# Reading a nanobody interface on an IPExxxVDY family protein

## How the starting design sits

The target was an IPExxxVDY family protein from a Flavobacteriales bacterium, and the sequence used may be one domain of it. The binder was a nanobody. Everything said here about structure or binding is a computed inference; none of it was measured.

Target sequence: MKKTLFLDDIGLPEIKVLAINSHAKAYKLCWNINKELKLNFQKSEYKEITTQQKFLQYKHYNNDEVEYNIIANRSQRGYFIPDQKGVNYFLIINKKKTEYQKKEIIEKLRGNKEILYVSEIEIKKSTYIERFINDTKN

Starting nanobody: QVQLVESGGGLVQPGRSLRLSCAASGYTFSNYVMAWYRQAPGKQRELVASIFNNYPPNYADSVKGRFTISRDNGKNTVYLQMNSLKPEDTAVYYCNVVLDDYWGQGTQVTVSS

Computed backbone of the complex, before any changes:
């Protein structure tokens, strides 16, 4: 069986993951975030390599590289992160950010009326960590 | 069958404190975002505070520094400690399980001279 990555096994990309709870559908959530953060999330699709499960995804690029991903946690066939079923969406920050920059992003998200909860979550111990870092380009 | 029961509301003078409780049955809180909302007459329901697992809570700006959300997983209960109450805090307060959109019946808080 092919495992792609574990944080402890290789030098890690500096990613951070925010848990976001919202009743809004992904397109509305992303439209609001685009407006408030002055971003351009565009619809994509995450396909999990092993299971071929598909999840709604939106990507924001900076200089032709993915800077942010938003991925819906629930699909027709299951969860993106099955041990965190209570989370609606994950925002993956694919570029290194200072603690100040990260705090600013979180505070702007908390100001959005469609966002009911947002916090950074710990990912180093997640069984599903490879899903946060695997194939997030394109 | 999820049931949420709010309690702890009442009539209090400005500057006083109340502690609201939300007891759940039918599931365990630990993996869900729990939230308190409030609705004043003629106004839309607004988010007051939310909590997920052991991560930092979120608060509305109007209550930050005065209200504290917490939970006791052993009692399957979430709390809202409301300090320095103001007349503007008068509302029916509701407990909510965000993912599944379960609501309690609400508890009235009235802050008045």
């Amino acid at each position: 069986m092919k495992k792609t990555l574990f944080l402890d096994d290789i030098g890690l990309p500096e990613i951070k993951v925010l848990a976001i709870n919202s009743h809004a559908k992904a397109y509305k959530l992303c439209w609001n975030i685009n407006k408030e953060l002055k971003l351009n999330f565009q619809k994509s699709e995450y396909k999990e390599i092993t299971t071929q499960q598909k999840f709604l995804q939106y990507k924001h690029y900076n200089n032709d590289e993915v800077e942010y991903n938003i991925i819906a946690n629930r699909s027709q066939r299951g969860y993106f992160i099955p041990d965190q079923k209570g989370v609606n969406y994950f925002l993956i920050i694919n570029k290194k950010k200072t603690e100040y920059q990260k705090k600013e992003i979180i505070e702007k998200l908390r100001g959005n009326k469609e966002i009911l909860y947002v916090s950074e979550i710990e990912i180093k111990k997640s069984t599903y960590i490879e899903r946060f870092i695997n194939d997030t380009k394109n | 069958q999820v049931q949420l029961v709010e309690s702890g509301g009442g009539l209090v003078q400005p500057g006083r404190s109340l502690r609201l409780s939300c007891a759940a049955s039918g599931y365990t809180f630990s993996n869900y975002v729990m939230a308190w909302y409030r609705q004043a007459p003629g106004k839309q329901r607004e988010l007051v505070a939310s909590i997920f697992n052991n991560y930092p809570p979120n608060y509305a700006d109007s209550v930050k520094g005065r209200f504290t959300i917490s939970r006791d997983n052993g009692k399957n209960t979430v709390y809202l400690q409301m300090n320095s109450l103001k007349p503007e805090d008068t509302a029916v307060y509701y407990c909510n399980v965000v993912l599944d959109d379960y609501w309690g019946q609400g508890t009235q808080v009235t802050v008045s001279s």

The starting design lay mainly along the target's strand at Leu116 to Glu120. In CDR2, the Ser50 side chain hydrogen-bonded to the backbone of the target's Leu116, Phe52 packed against Val87 and Tyr117, and Pro56 used its own backbone to bond to Tyr117. Asn58 packed on Arg110 and Tyr117 and bonded to the backbone of Val118, while Tyr55 packed on Ile121 and bonded to the backbone of Glu122.

In CDR1, Asn31 paired backbone to backbone with the target's Gly86, Tyr32 packed on that same glycine, and Val33 sat against Asn21 and Tyr117. CDR3 added a backbone bond from Val98 to His23 and packing of Leu99 on Gly86. From the framework, Leu47 rested on Leu116.

Each mutant below was compared with the best design so far.

## CDR1 and CDR3 beside the strands

Under V33A, the interface with the target was predicted to become much weaker, so the starting design stayed the best so far. Val33 had packed on the target's Asn21 and Tyr117; with alanine, the model could not place the binder reliably. Alanine is also nonpolar but smaller, so lost packing is a reasonable inference.

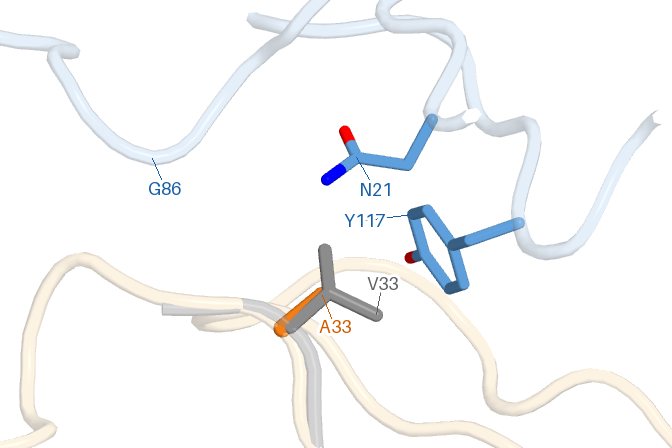
V33A in CDR1, with the old side chain in gray, the new one in orange and the target's Asn21, Gly86 and Tyr117 in blue. Here and below, any dashes link polar atoms that lie close in one sampled model; the description keeps to bonds found in a majority of the models.

In this binder, V98G together with D101E was predicted to leave binding about the same, and neither mutation was kept. Val98's backbone bond to the target's His23 gave way to slight contact with His23 and Asn88. Residue 101 had no steady contact before or after, and its mutation kept the negative charge. The pair can't show whether one change offset the other.

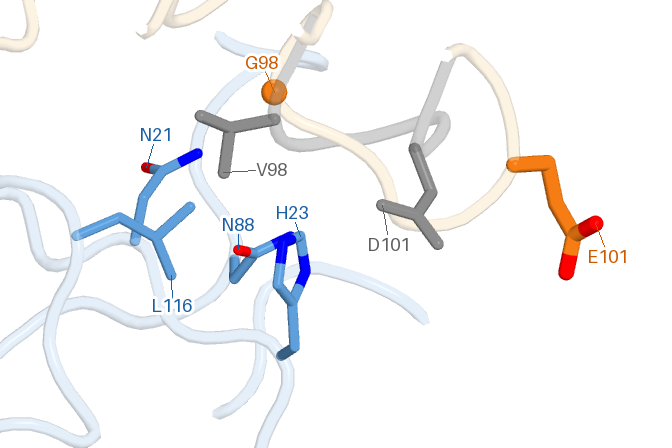
V98G and D101E in CDR3, near the target's Asn21, His23, Asn88 and Leu116.

## The far end of CDR2

Y55D with V98I was worth a look, because it was predicted to impair binding badly; the best design so far was unchanged. Tyr55 had packed on the target's Ile121 and bonded to the Glu122 backbone, and Val98 had its backbone bond to His23. No trustworthy placement remained. Aspartate brings negative charge close to Glu122, a likely problem, but the pairing leaves the blame unassigned.

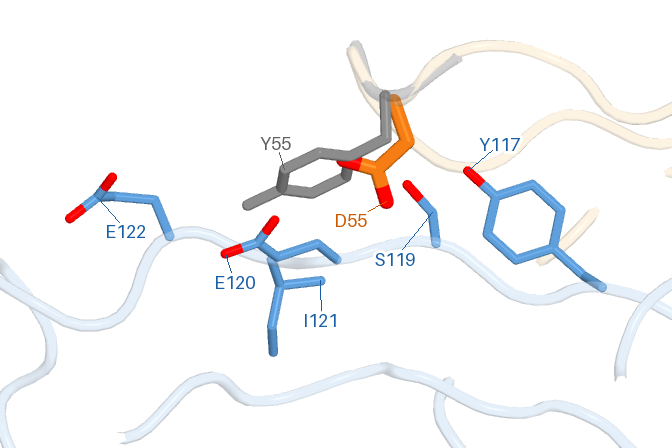
Y55D, near the target's Tyr117, Ser119, Glu120, Ile121 and Glu122.

Y55F — call: much worse, as modelled, and it was dropped. This mutation was tested alone. Phenylalanine keeps the aromatic ring but lacks the hydroxyl, so it cannot make the side-chain bond that Tyr55 made to the Glu122 backbone. The binder lost its dependable placement, which suggests that the hydroxyl mattered.

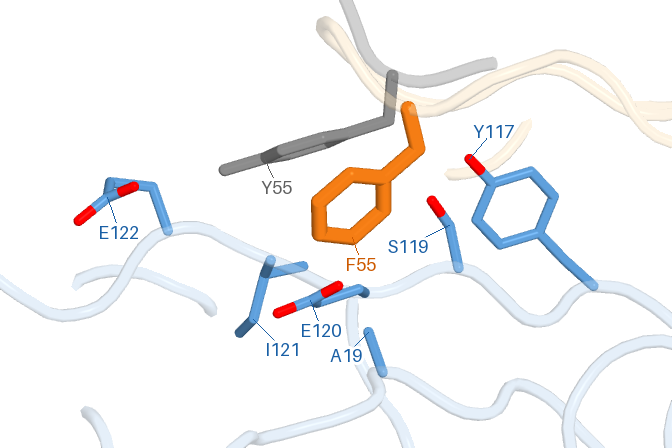
Y55F, near the target's Ala19, Tyr117, Ser119, Glu120, Ile121 and Glu122.

## The middle of CDR2

From what the model said, F52L likely enhanced binding, and it was carried forward as the new best design so far. Phe52 had packed on the target's Val87 and Tyr117; Leu52 kept only the Tyr117 contact. Contacts alone don't explain a gain. Perhaps a smaller nonpolar side chain simply fitted better here.

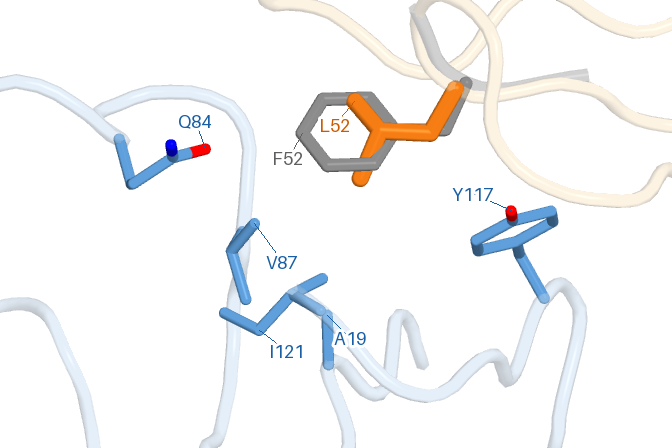
F52L, near the target's Ala19, Gln84, Val87, Tyr117 and Ile121.

Under S50N, the interface with the target was predicted to become much weaker, and the mutation was not kept. Ser50's side chain had bonded to the Leu116 backbone while packing on Tyr117. Asparagine can also hydrogen-bond, yet the model found no convincing pose, so its larger size is the likelier problem.

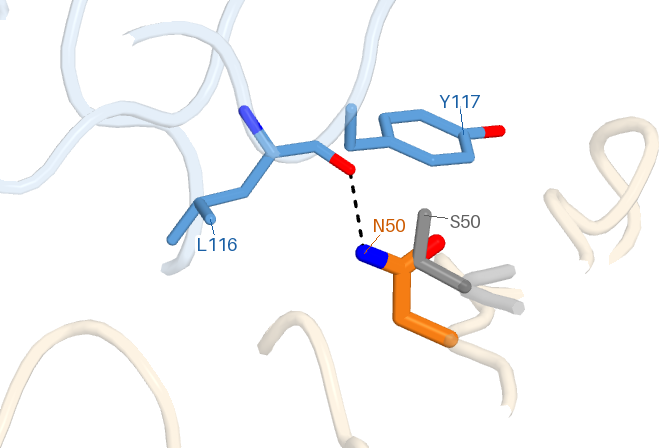
S50N, near the target's Leu116 and Tyr117.

## CDR1 and CDR3 again

In this binder, Y32K was predicted to reduce binding greatly, leaving the best design so far in place. Tyr32 had packed on the target's Gly86, and with lysine the modelled interface was no longer reliable. Lysine swaps a broad aromatic ring for a flexible, charged chain, which probably packs less well there.

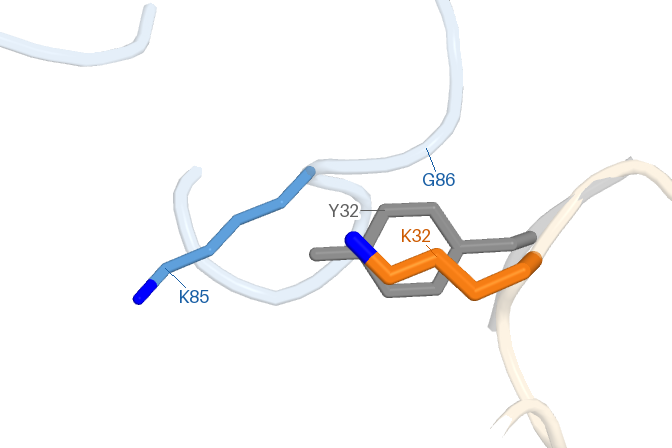
Y32K, near the target's Lys85 and Gly86.

Y55S with V98F was worth a look, because it was predicted to impair binding severely, so neither change was carried forward. Tyr55 still held Ile121 and the Glu122 backbone, whereas Val98 now made only light contact with Asn21, His23 and Leu116. The double mutant had no settled position. Serine gives up the aromatic ring, a plausible cause, though the larger Phe98 could have contributed.

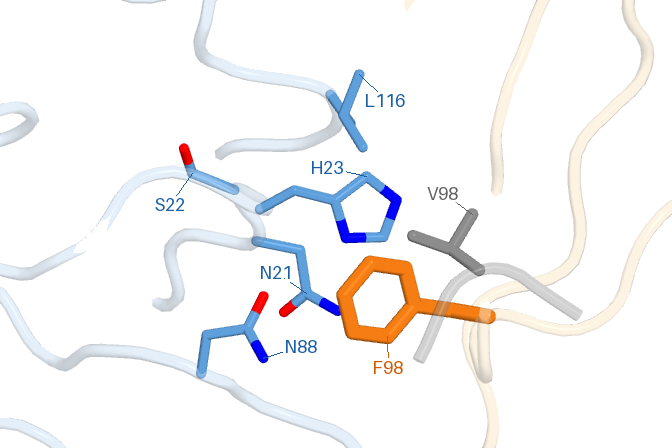
V98F, near the target's Asn21, Ser22, His23, Asn88 and Leu116.

## Along CDR2

I51T with Y55D — call: much worse, as predicted, and both were discarded. Ile51 had only brushed the target's Tyr117, while Tyr55 made its usual packing and side-chain bond. The placement became unreliable. Losing Tyr55 is the likelier cause given its contacts, but this pair does not prove it.

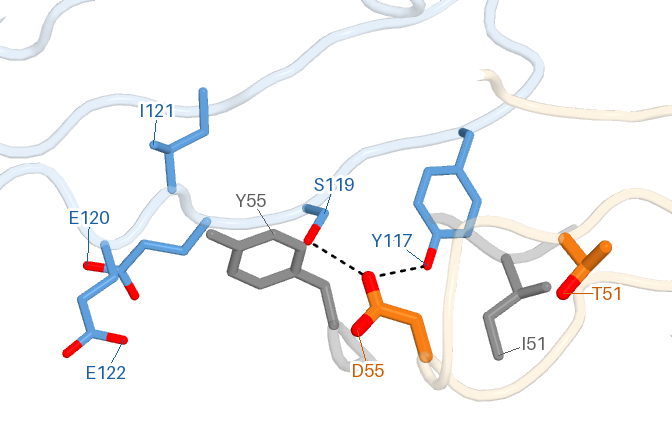
Y55D and I51T, near the target's Tyr117, Ser119, Glu120, Ile121 and Glu122.

From what the model said, P57K with N58H likely diminished binding by a wide margin, and the best design so far stood. Pro57 had lightly touched Arg110 and Tyr117. Asn58 had packed on those same residues and bonded through its side chain to the Val118 backbone. No firm pose survived. Lys57 may have repelled the target's Arg110, but the two mutations were not separated.

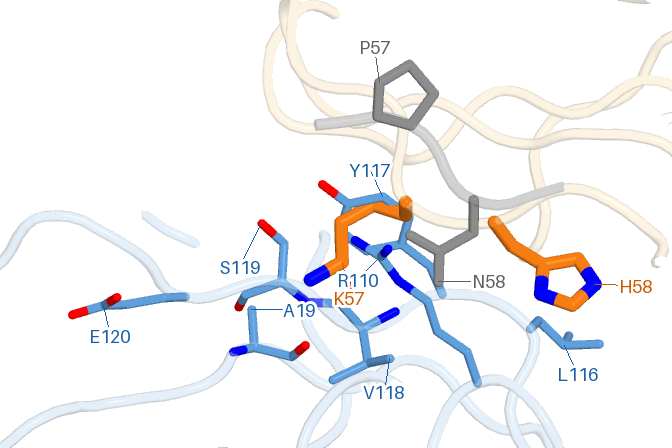
N58H and P57K, near the target's Ala19, Arg110, Leu116, Tyr117, Val118, Ser119 and Glu120.

Under N58R, the interface with the target was predicted to become much weaker, and Asn58 was retained. This time residue 58 changed alone, and again the binder could not be placed with confidence. Arginine is larger than asparagine and puts a positive charge near the target's Arg110, so repulsion is a fair inference.

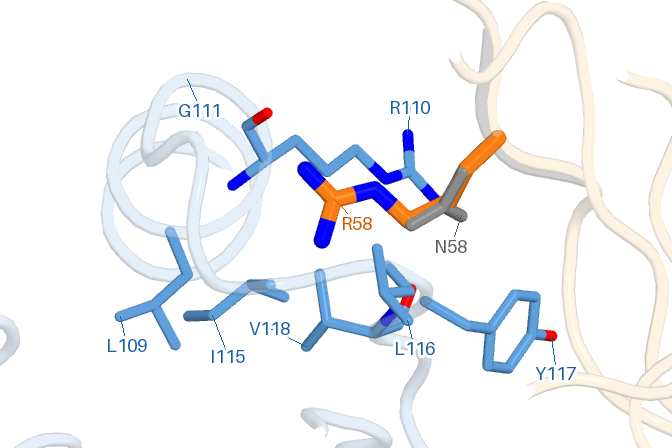
N58R, near the target's Leu109, Arg110, Gly111, Ile115, Leu116, Tyr117 and Val118.

In this binder, L52V was predicted to reduce binding greatly, so Leu52 stayed. Leu52 had packed on the target's Tyr117, and the valine version gave no dependable interface. Both are nonpolar, but valine is smaller and probably reached Tyr117 less well.

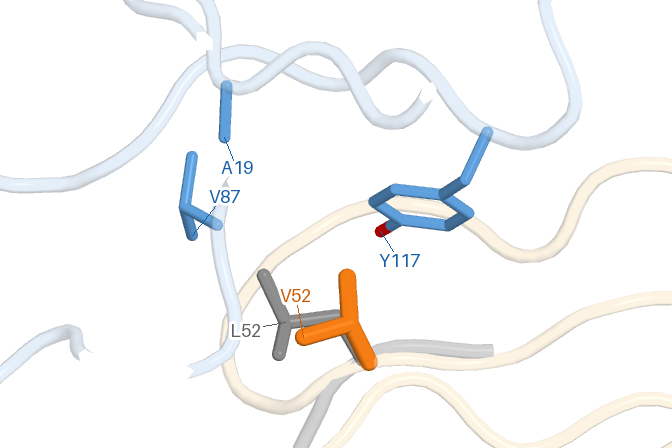
L52V, near the target's Ala19, Val87 and Tyr117.

P56I was worth a look, because it was predicted to impair binding badly, and it went no further. Pro56 had bonded to Tyr117 through its backbone. Isoleucine has a backbone too, but lacks proline's rigid ring, so the loop may have held its shape less well. The model offered no solid pose to check that against.

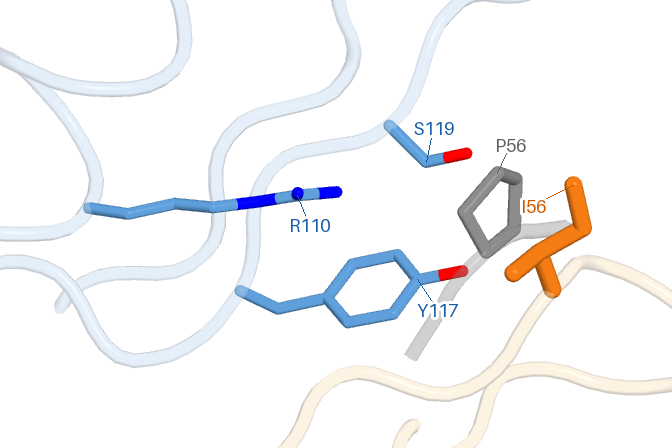
P56I, near the target's Arg110, Tyr117 and Ser119.

## The CDR3 tip and the CDR1 loop

L99W — call: worse, as modelled, though the binder still had a defined position. Leu99 had packed on the target's Arg74 and Gly86; Trp99 packed on Asn88 instead. The much bulkier side chain probably could not keep the old contacts. Leu99 remained.

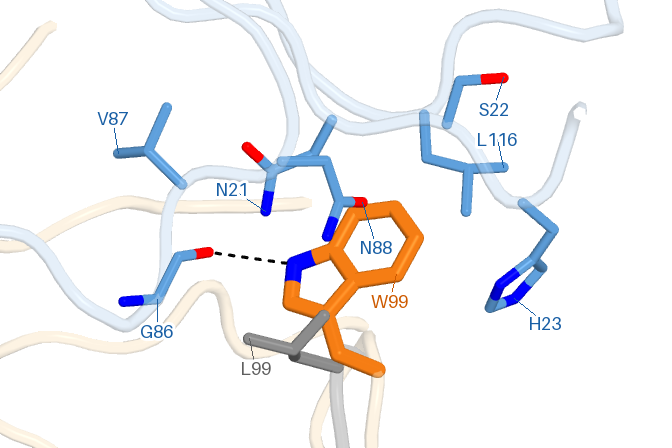
L99W, near the target's Asn21, Ser22, His23, Gly86, Val87, Asn88 and Leu116.

From what the model said, T28D with N31G likely enhanced binding, and both mutations entered the new best design so far. Residue 28 had no steady target contact before or after. Residue 31 kept its backbone pairing with Gly86, which does not depend on the asparagine side chain. The contacts therefore don't explain the gain, nor which mutation brought it.

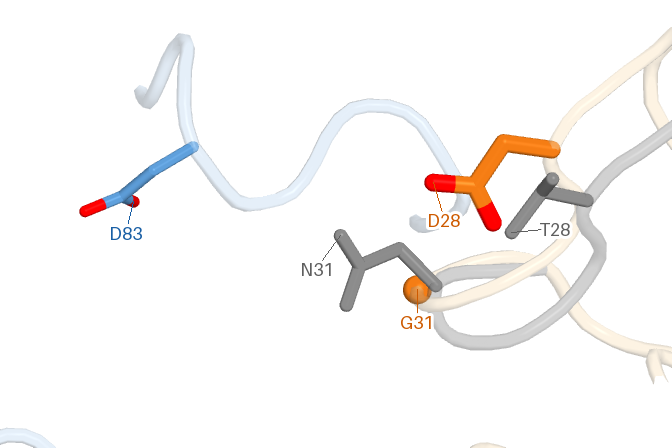
N31G and T28D in CDR1, with the target's Asp83.

## The centre, beside Tyr117

Under S50Y, the interface with the target was predicted to become much weaker, and Ser50 was kept. Its side-chain bond to the Leu116 backbone and packing on Tyr117 were replaced by no reliable arrangement. Tyrosine has a hydroxyl as well, but it is far larger, pointing to limited room.

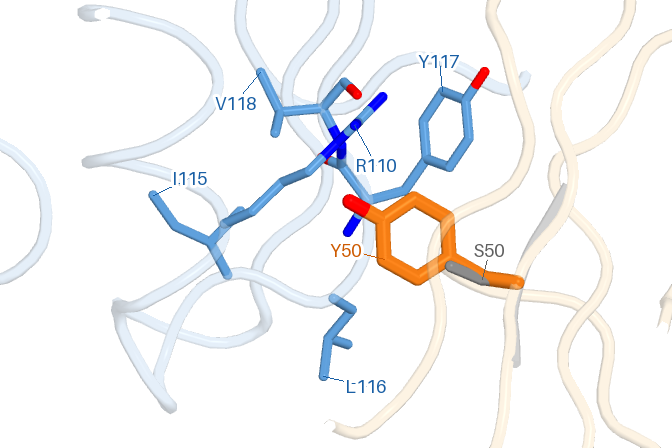
S50Y, near the target's Arg110, Ile115, Leu116, Tyr117 and Val118.

In this binder, V33H was predicted to reduce binding greatly, so Val33 stayed. It had packed on Asn21 and Tyr117, and histidine left the placement uncertain. Histidine is larger and more polar, probably a poor match for a spot filled by a compact nonpolar side chain.

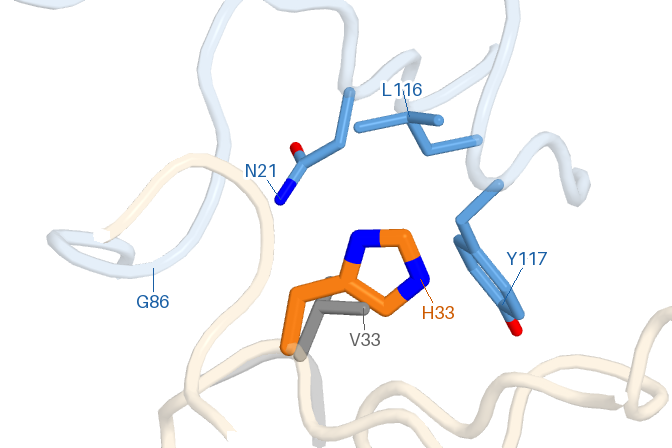
V33H, near the target's Asn21, Gly86, Leu116 and Tyr117.

## The CDR3 tip once more

L99S was worth a look, because it was predicted to improve binding to the target, and it became the new best design so far. Leu99 had packed on Arg74, Gly86 and Asn88; Ser99 kept only Gly86. Fewer contacts don't account for a gain, though a small polar side chain may suit this spot better than a bulky nonpolar one.

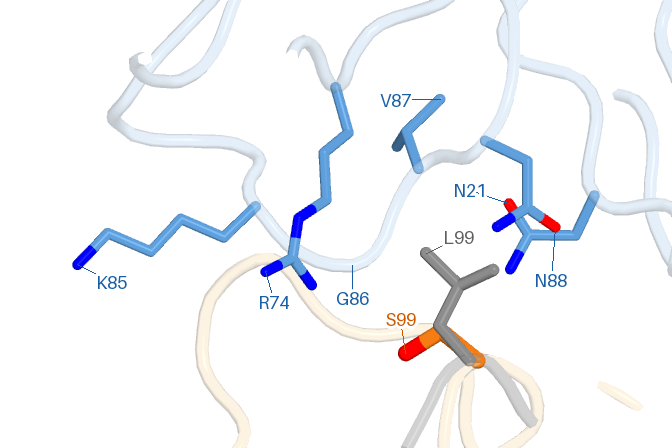
L99S, near the target's Asn21, Arg74, Lys85, Gly86, Val87 and Asn88.

This last mutant was the overall best, predicted to bind far better than the starting design. It carried F52L, T28D, N31G and L99S.

Final nanobody: QVQLVESGGGLVQPGRSLRLSCAASGYDFSGYVMAWYRQAPGKQRELVASILNNYPPNYADSVKGRFTISRDNGKNTVYLQMNSLKPEDTAVYYCNVVSDDYWGQGTQVTVSS

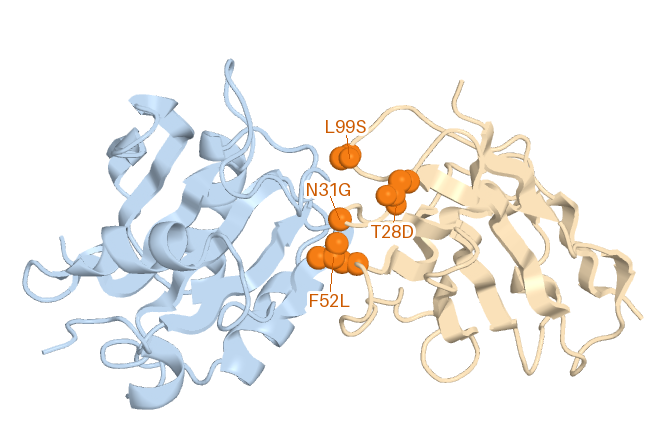
The whole final complex, with the target in pale blue, the binder in pale orange and the side chains that differ from the start as orange spheres.

## What this target wants from a binder

The predictions favored a CDR2 that follows the target's strand from Leu116 onward. Position 50 needed a small side chain that can hydrogen-bond, since both larger replacements failed in the model. Position 52 favored leucine: phenylalanine ranked lower, and valine much lower. Position 55 called for tyrosine, with its ring and its hydroxyl; the phenylalanine mutant is the clean evidence, because aspartate and serine were tried only alongside other changes. At 56, proline was preferred to the one alternative tried. At 58, asparagine was favored, and added positive charge near Arg110 is best avoided.

In CDR1, position 33 favored valine over something smaller or more polar, and tyrosine at 32 was preferred to lysine. Glycine at 31 kept the backbone pairing with Gly86, but its benefit can't be separated from that of Asp28.

In CDR3, position 99 favored small, polar serine over leucine, and leucine over tryptophan. Position 98 remains open, because every mutation there came with another.